The target is a flavin reductase from Micromonospora.

Target sequence: MPRPHPGSTHVYSRPAWRCRTCGAPWPCQPAKLRLLGEYKKDRLALSMYLGTLLDVAVSEVPADSGENLLERFVSWARPPRRPRY

Starting nanobody (VHH), numbered sequentially along the chain: AVQLQASGGGFVQPGGSLRLSCAASGFTNNFGLRGWFRQAPGKEREFVSSIARNGSLTNYADSVKGRFTISRDNSKNTVYLQMNSLRAEDTATYYCAKTVLYDDNDFKTYWGQGTQVTVSS

Co-folded model of the target and the binder:
């Protein structure tokens, strides 16, 4: 199974789910770019990893935040159905 | 020993319906992805659907949205996939999967043996 490289930056914190490097809600933009690069030839493994983190985050991120956790954790990594404009 | 047992596949005509089941046993940790994946001959395995532990967060591949519904019964530790309006392109071996997160950066994937779904006239 793929795992983050040693010394990776922009890793999530728990239970806050903020980036340990920049403090933004995780995944921050640099984390997304790192993950897309690390999983560039195994998109299925990326979606399984992100889905696993989503399942943990569901019980830790406050339910009343109004946030769409599926979009935050998973949807950004899906291939587009149509070409980007 | 951990097990994922997928069942419910079969032969069906286009427009028909099938319901797949995936029973999990032997797991001591309920965190992690539960979902369905499929692989047609000559193609890569692809994501179909997943469901969070709380049962309320579901995710679907675009190709199955509106036709497939994932659900779970935690008392039976079982995940279901209701497949409606089946098309020939849905023909594949369907695999259920469960992940387990061991620490922040390490997880493992467990796969069922698969169940065949064949949609043909």
């Amino acid at each position: 199974m793929p795992r983050p490289h040693p010394g990776s930056t922009h890793v999530y914190s728990r239970p806050a789910w903020r980036c340990r490097t920049c403090g933004a809600p995780w995944p921050c933009q640099p984390a997304k770019l790192r993950l897309l690069g690390e999983y560039k030839k195994d998109r299925l493994a990326l979606s399984m990893y992100l889905g696993t983190l989503l399942d943990v985050a569901v019980s830790e991120v406050p339910a009343d935040s109004g946030e769409n956790l599926l979009e935050r954790f998973v949807s950004w990594a899906r291939p587009p159905r149509r070409p980007r404009y | 020993a951990v097990q994922l047992q997928a069942s419910g596949g079969g032969f069906v005509q286009p427009g028909g319906s099938l319901r797949l089941s995936c029973a999990a046993s032997g797991f001591t940790n309920n965190f992690g992805l539960r979902g369905w994946f499929r692989q047609a001959p000559g193609k890569e395995r692809e994501f179909v659907s997943s469901i969070a532990r709380n049962g309320s967060l579901t995710n679907y591949a675009d190709s199955v949205k509106g036709r497939f519904t994932i659900s779970r019964d935690n008392s039976k530790n079982t995940v279901y996939l209701q497949m409606n309006s089946l098309r020939a392109e849905d023909t594949a071996t369907y695999y259920c999967a469960k992940t387990v997160l061991y620490d922040d950066n390490d997880f493992k994937t467990y796969w069922g043996q698969g169940t065949q779904v064949t949609v043909s006239s």

All structures and outcomes here come from computation, and none is measured in an experiment.

The first trial makes L101D/F107Y in the nanobody's CDR3, and the modelled interface deteriorates sharply. In the starting design, L101 rests against target T52 and L53, and F107 against target Y49. The variant cannot be placed reliably, so its contacts are unknown. Burying a charged aspartate where a leucine sits is a plausible cause, although the added hydroxyl at 107 may contribute. The starting design remains the current lead.

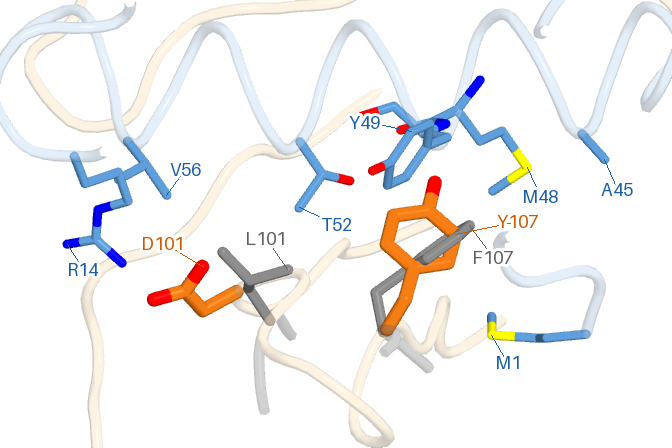
L101D/F107Y is laid onto the earlier design's pose, with old side chains in gray, new ones in orange and target residues, including Y49, T52 and V56, in blue. Each close-up shows one of several predicted models, with close polar atoms joined by dashes; the text follows the consensus of the predictions, so the two can differ.

With G55V/T109I, predicted binding is improved. In CDR3, T109 touches target M48, whereas I109 reaches both M48 and A45, a nonpolar pair suited to isoleucine. Binder position 55, in CDR2, has no consistent target contact as either glycine or valine, and nearby L57 loses touch with target L54. The visible gain is at 109, but a paired change cannot show which substitution matters. Both are carried forward.

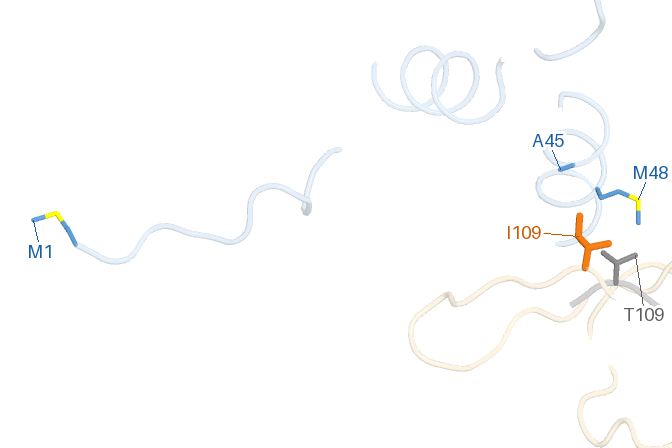
T109I is shown with target M1, A45 and M48.

Next, F31A/A52L/L101F comes out ahead in the prediction. In CDR1, alanine gives up most of the contact that F31 makes with target V56. In CDR2, L52 lies against target G51, where A52 meets target D55; a glycine in a helix leaves room for a larger partner. F101 extends the contact at target L53 to Y12, R14 and V56. The nanobody also repositions, so that its N54 hydrogen-bonds to the backbone of target D55 and its V55 meets target L54. The three substitutions share the credit and enter the current lead together.

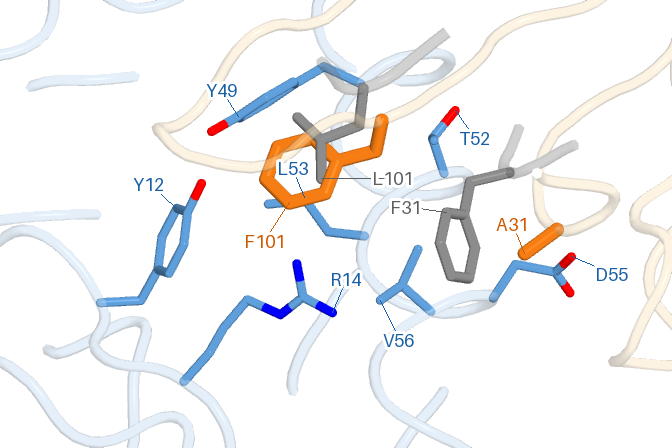
L101F and F31A appear among target Y12, R14, L53, D55 and V56.

Predicted affinity is much lower for A31Y/G32A/D106N. Binder G32 makes a backbone hydrogen bond to target D55, which A32 replaces with simple contact against target T52 and D55. Neutralizing binder D106 removes a salt bridge to target R3, while the large Y31 only grazes target D55. Losing two polar interactions for so little in return may explain the drop, and the variant is set aside.

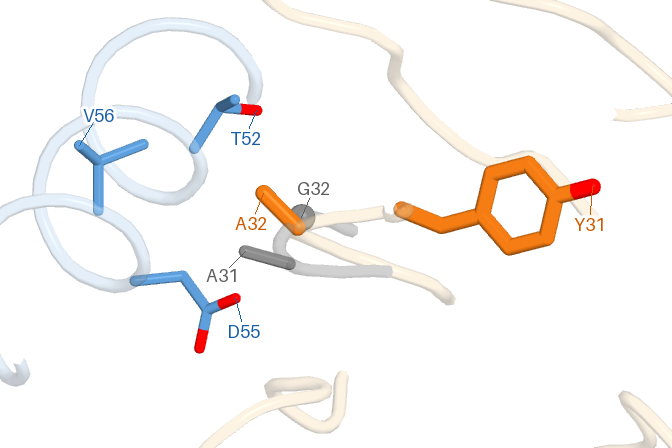
G32A and A31Y are drawn beside target T52, D55 and V56.

G32T/I109R falls far behind the current lead in the prediction. T32 loses the backbone hydrogen bond to target D55, while R109 touches target M1, as the isoleucine does in the current lead. The binder moves, and its T99 loses both packing and a hydrogen bond with target T52. A branched side chain may fit poorly in place of glycine, though the new charge at 109 cannot be excluded as a cause.

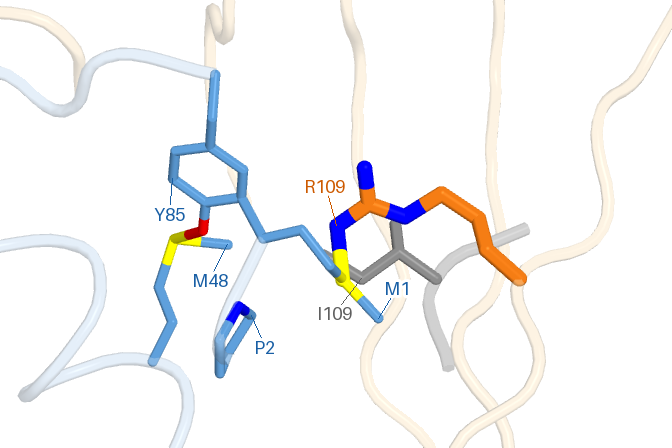
I109R is shown near target M1, P2, M48 and Y85.

In the trial of V55R/I109L, predicted binding is greatly reduced. In the current lead, binder V55 sits against target L54 and V58 and hydrogen-bonds through its backbone to target D55. Arginine keeps none of this, suggesting that a long, charged side chain is ill suited to that nonpolar patch. Binder residue 109 trades target M1 for M48, the pose changes, and binder N54 loses its bond to the target backbone. Neither substitution is kept.

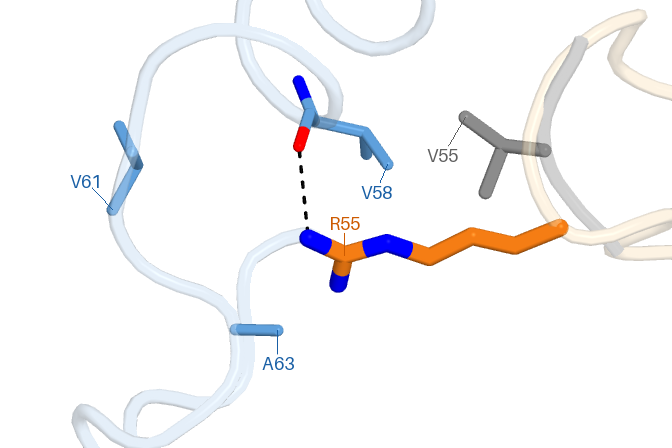
V55R is shown with target V58, V61 and A63, the old binder laid onto the new pose.

N105Y/D106W leaves predicted binding essentially unchanged. Binder N105 hydrogen-bonds to target Y12 and Y49; tyrosine instead bonds to target R20 and lies against P4 and Y12. W106 exchanges the salt bridge to target R3 for packing against the same arginine. The new interactions seem to offset those lost, so this part of CDR3 may accept more than one kind of chemistry. The current lead stays as it is.

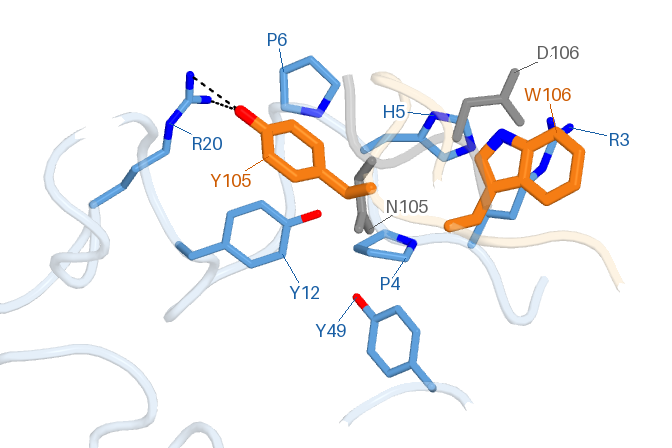
N105Y and D106W appear with target R3, P4, Y12, R20 and Y49.

The variant N54S/L57G/T99E is far inferior by the score. It alters three binder contacts at once: N54 hydrogen-bonds to target D55, L57 touches target L70, and T99 both bonds to and rests against target T52. No dependable pose emerges. Shortening two CDR2 side chains while putting a longer, charged one at 99 could disturb both loops, but their shares cannot be separated.

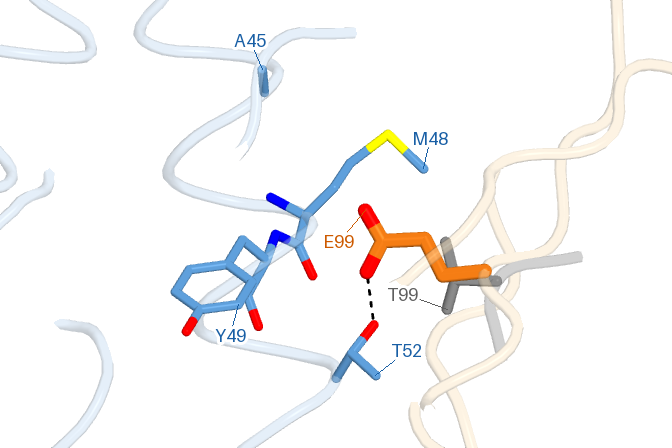
T99E is drawn with target A45, M48, Y49 and T52.

With R53K/I109V, the modelled interface deteriorates. Binder residue 53 bonds to target D55 through its backbone, and lysine preserves both that bond and the positive charge. V109 touches target M48 in place of M1, and binder L52 slides from target G51 to D55. These small rearrangements do not clearly explain the result, and the current lead is retained.

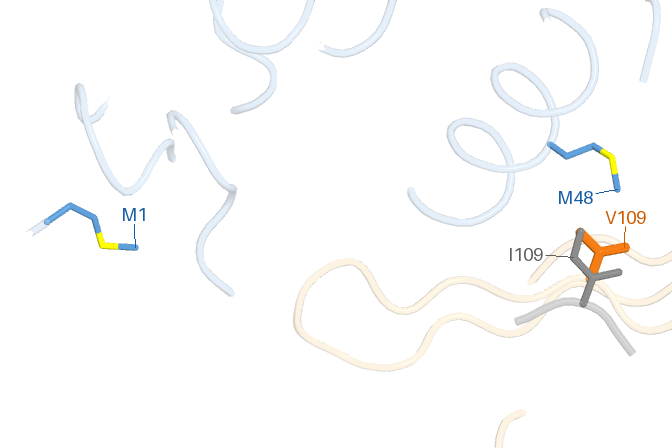
I109V is shown beside target M1 and M48.

For G32L/F101W, predicted affinity is far lower. Tryptophan keeps the phenylalanine's contacts with target Y12, R14, L53 and V56 and adds T52. However, L32 touches target D55 without the glycine's backbone hydrogen bond, and as the binder shifts, its V55 loses its hold on target L54 and D55. Extra bulk at one or both sites may push CDR2 out of position. A residue can gain neighbours while the interface as a whole suffers.

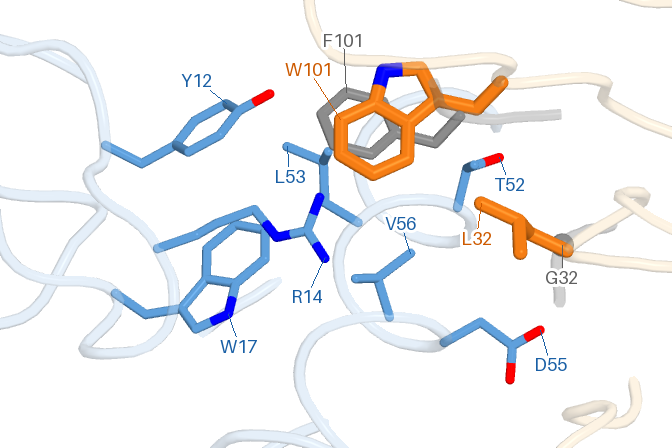
F101W and G32L appear among target Y12, R14, T52, L53, D55 and V56.

G32A/N54H/L57I comes out behind in the prediction. H54 still hydrogen-bonds to target D55, although the asparagine's bond to that residue's backbone is gone. A32 only brushes target D55, losing the glycine's hydrogen bond, and I57 lacks the leucine's contact with target L70. The altered pose gives binder D62 a salt bridge to target R81, apparently too little to compensate for the looser fit around target D55.

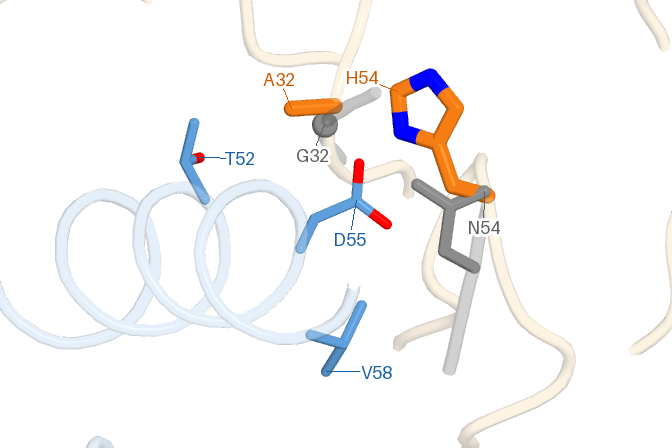
N54H and G32A are shown with target T52, D55 and V58.

The modelled interface deteriorates severely with A31G/T99Q. The variant has no trustworthy placement, so only the old contacts can guide interpretation. Binder A31 makes only marginal contact with target D55 and V56, whereas T99 fits against target T52 and hydrogen-bonds to it. Both trials that lengthen residue 99 lack a reliable pose, which suggests that the compact threonine matters, though neither changes it alone.

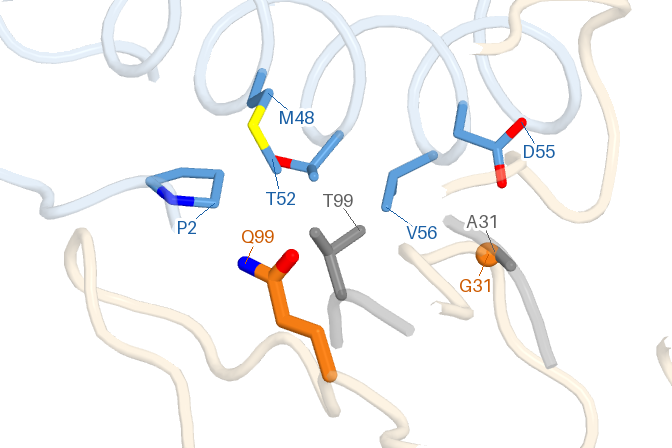
T99Q and A31G are drawn near target M48, T52, D55 and V56.

V55G/I109V is inferior to the current lead by the score. Glycine loses the valine's contacts with target L54 and V58 and its backbone bond to target D55. The pose moves, binder N54 also loses a backbone bond, and residue 109 again switches from target M1 to M48. The valine at 55 probably helps seat CDR2, but I109V also appears in an earlier variant that falls behind, so it may share the blame.

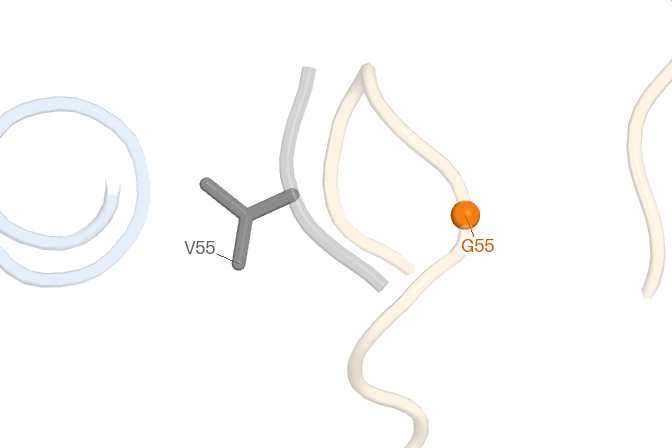
V55G is shown with the old binder laid onto the new pose and no target residue near enough to draw.

With F101L/I109T, predicted affinity is higher. Leucine reaches the same target residues as phenylalanine, namely Y12, R14, L53 and V56, while threonine retains only a trace of the isoleucine's contact with target M1. Binder L52 gains contact with target D55, but binder L57 leaves target L70 and binder N105 loses its bond to target Y49. The contacts offer no clear reason for the gain. Both substitutions restore starting residues, and they join A31, L52 and V55 in the current lead.

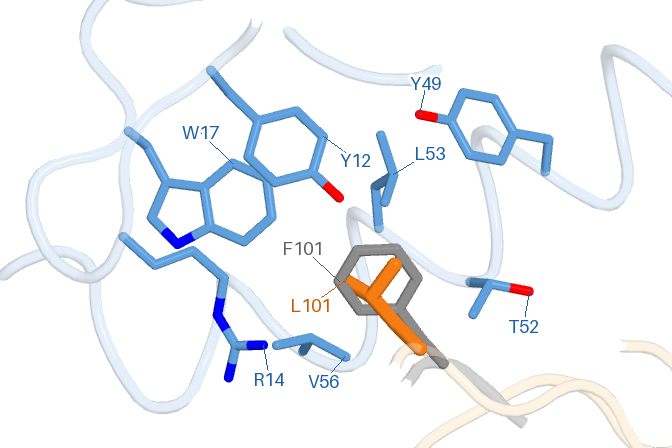
F101L appears among target Y12, R14, W17, L53 and V56.

Predicted binding is reduced by G32A/R53H. Both binder positions keep their backbone hydrogen bonds to target D55, so alanine at 32 does not always break that bond. The losses lie in CDR3, where T99 no longer bonds to target T52 and L101 parts from target Y12. Either substitution might subtly change how the neighbouring loops sit, and neither is carried forward.

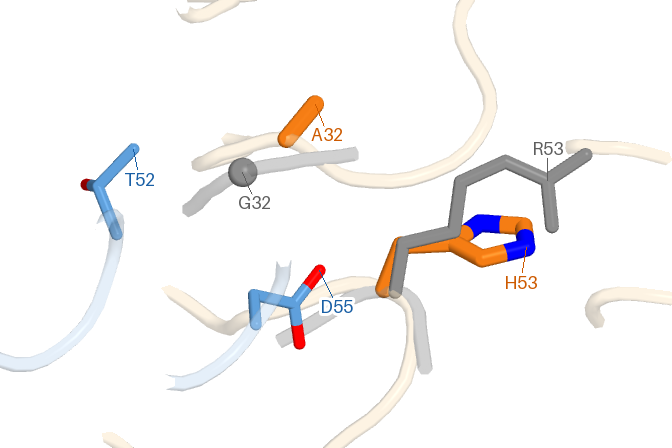
G32A and R53H are shown beside target T52 and D55.

R53T/L101A ends up behind the current lead in the prediction. T53 maintains the backbone bond to target D55. Alanine at 101, however, only skims the target's Y12, R14, L53 and V56, which leucine contacts fully, and binder N105 loses its packing and hydrogen bond with target Y12. An underfilled site at 101 is the likeliest explanation, although removing the arginine may also have a cost.

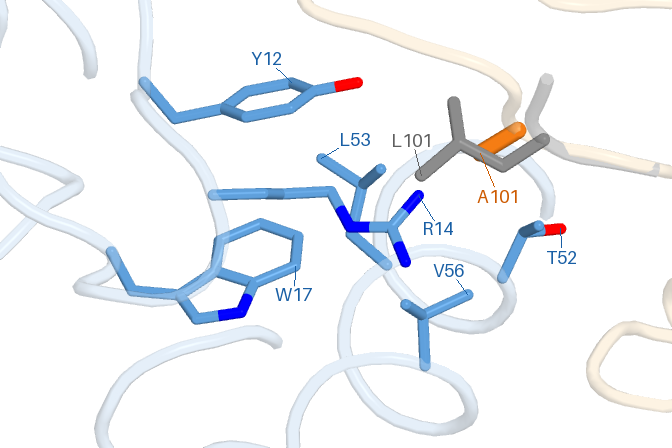
L101A is drawn with target Y12, R14, T52, L53 and V56.

By the score, G32P/L33Y is greatly inferior. Proline has no backbone NH and restricts the loop's shape, and P32 touches target D55 without the glycine's hydrogen bond. Y33 keeps the leucine's contact with target M48 and adds G51. Meanwhile the nanobody shifts, its L52 leaves target G51, and its V55 loses the backbone bond to target D55. A stiffer, bulkier CDR1 may be displacing CDR2.

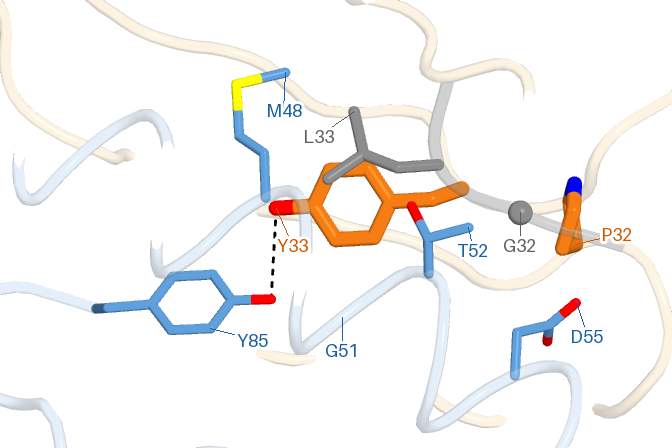
L33Y and G32P appear with target M48, G51, T52 and D55.

L57V/F107M comes out about level in the prediction. Binder L57 is only loosely in touch with target L54 and L70, and valine settles against L70. Methionine at 107 preserves the phenylalanine's packing with target Y49 and T52, though the backbone bond to target R3 disappears. A flexible nonpolar side chain seems able to stand in for the ring here. With no clear gain, the current lead is kept.

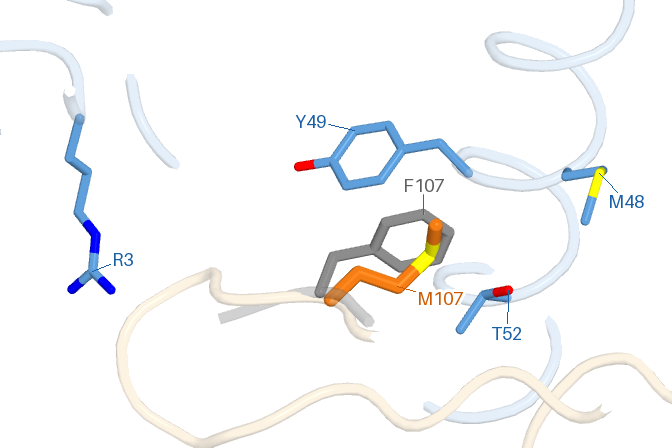
F107M is shown near target R3, M48, Y49 and T52.

Predicted binding is strongly reduced with L52N/V55M/Y102D. N52 loses the leucine's contact with target G51 and scarcely reaches target D55. M55 keeps none of the valine's contacts with target L54, D55 and V58, and binder N54, between the two, lets go of target D55. In CDR3, D102 makes a backbone bond to target R14, which tyrosine only grazes. That addition appears to be outweighed by the loosening of CDR2.

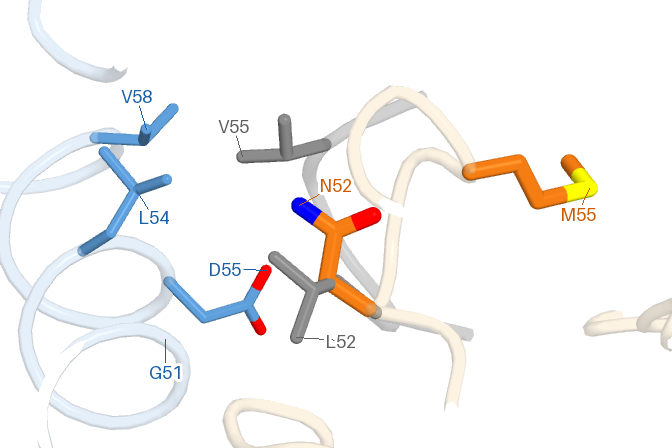
L52N and V55M are drawn with target G51, L54, D55 and V58.

The best design overall is the lead produced by the F101L/I109T trial. It differs from the start by F31A/A52L/G55V, its interface is modelled with confidence, and its predicted affinity is much higher than that of the start.

Final sequence: AVQLQASGGGFVQPGGSLRLSCAASGFTNNAGLRGWFRQAPGKEREFVSSILRNVSLTNYADSVKGRFTISRDNSKNTVYLQMNSLRAEDTATYYCAKTVLYDDNDFKTYWGQGTQVTVSS

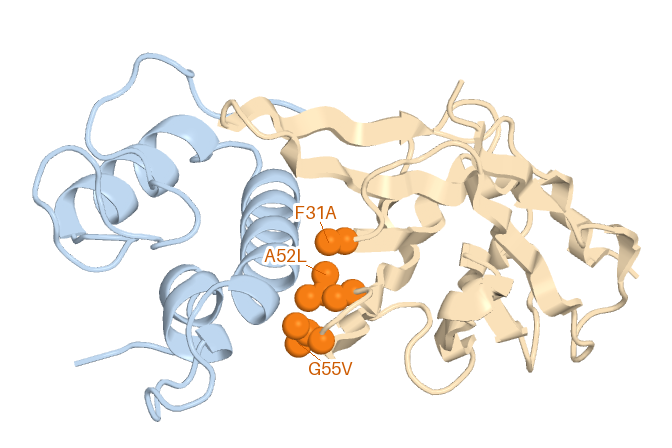
The whole final complex is shown with the target in pale blue, the binder in pale orange and the side chains that differ from the start as orange spheres.

Against this target, the predictions favor a binder that fits closely along the helical stretch from L44 to V58. Target D55 is the polar centre, bonded by the backbones of binder G32, R53, N54 and V55, so loop shape appears to matter alongside side-chain chemistry. Glycine is preferred at binder position 32, arginine at 53 and asparagine at 54: every variant that replaces one of them falls behind, although always in company with other substitutions. Around this centre, the favored combination is a small alanine at 31, leucine at 52 over target G51, and a compact, nonpolar valine at 55 against target L54 and V58. The hydrophobic binder residues L33, F37 and F47 cover target L44 and M48.

In CDR3, the predictions favor threonine at 99 to hydrogen-bond with target T52, and a medium-sized hydrophobic residue at 101 among target Y12, R14, L53 and V56, with L101 and T109 the best pairing tried. Binder D103 and D106 form salt bridges with target R14 and R3, respectively, N105 bonds to target Y12, and F107 lies against target Y49 and T52. There is some latitude, since N105Y/D106W and L57V/F107M each leave predicted binding about the same. The combinations tested argue against bulk or proline at 32, longer polar side chains at 99, a charged or very small residue at 101, and trading the close nonpolar fit at 52 and 55 for polar or long, flexible side chains.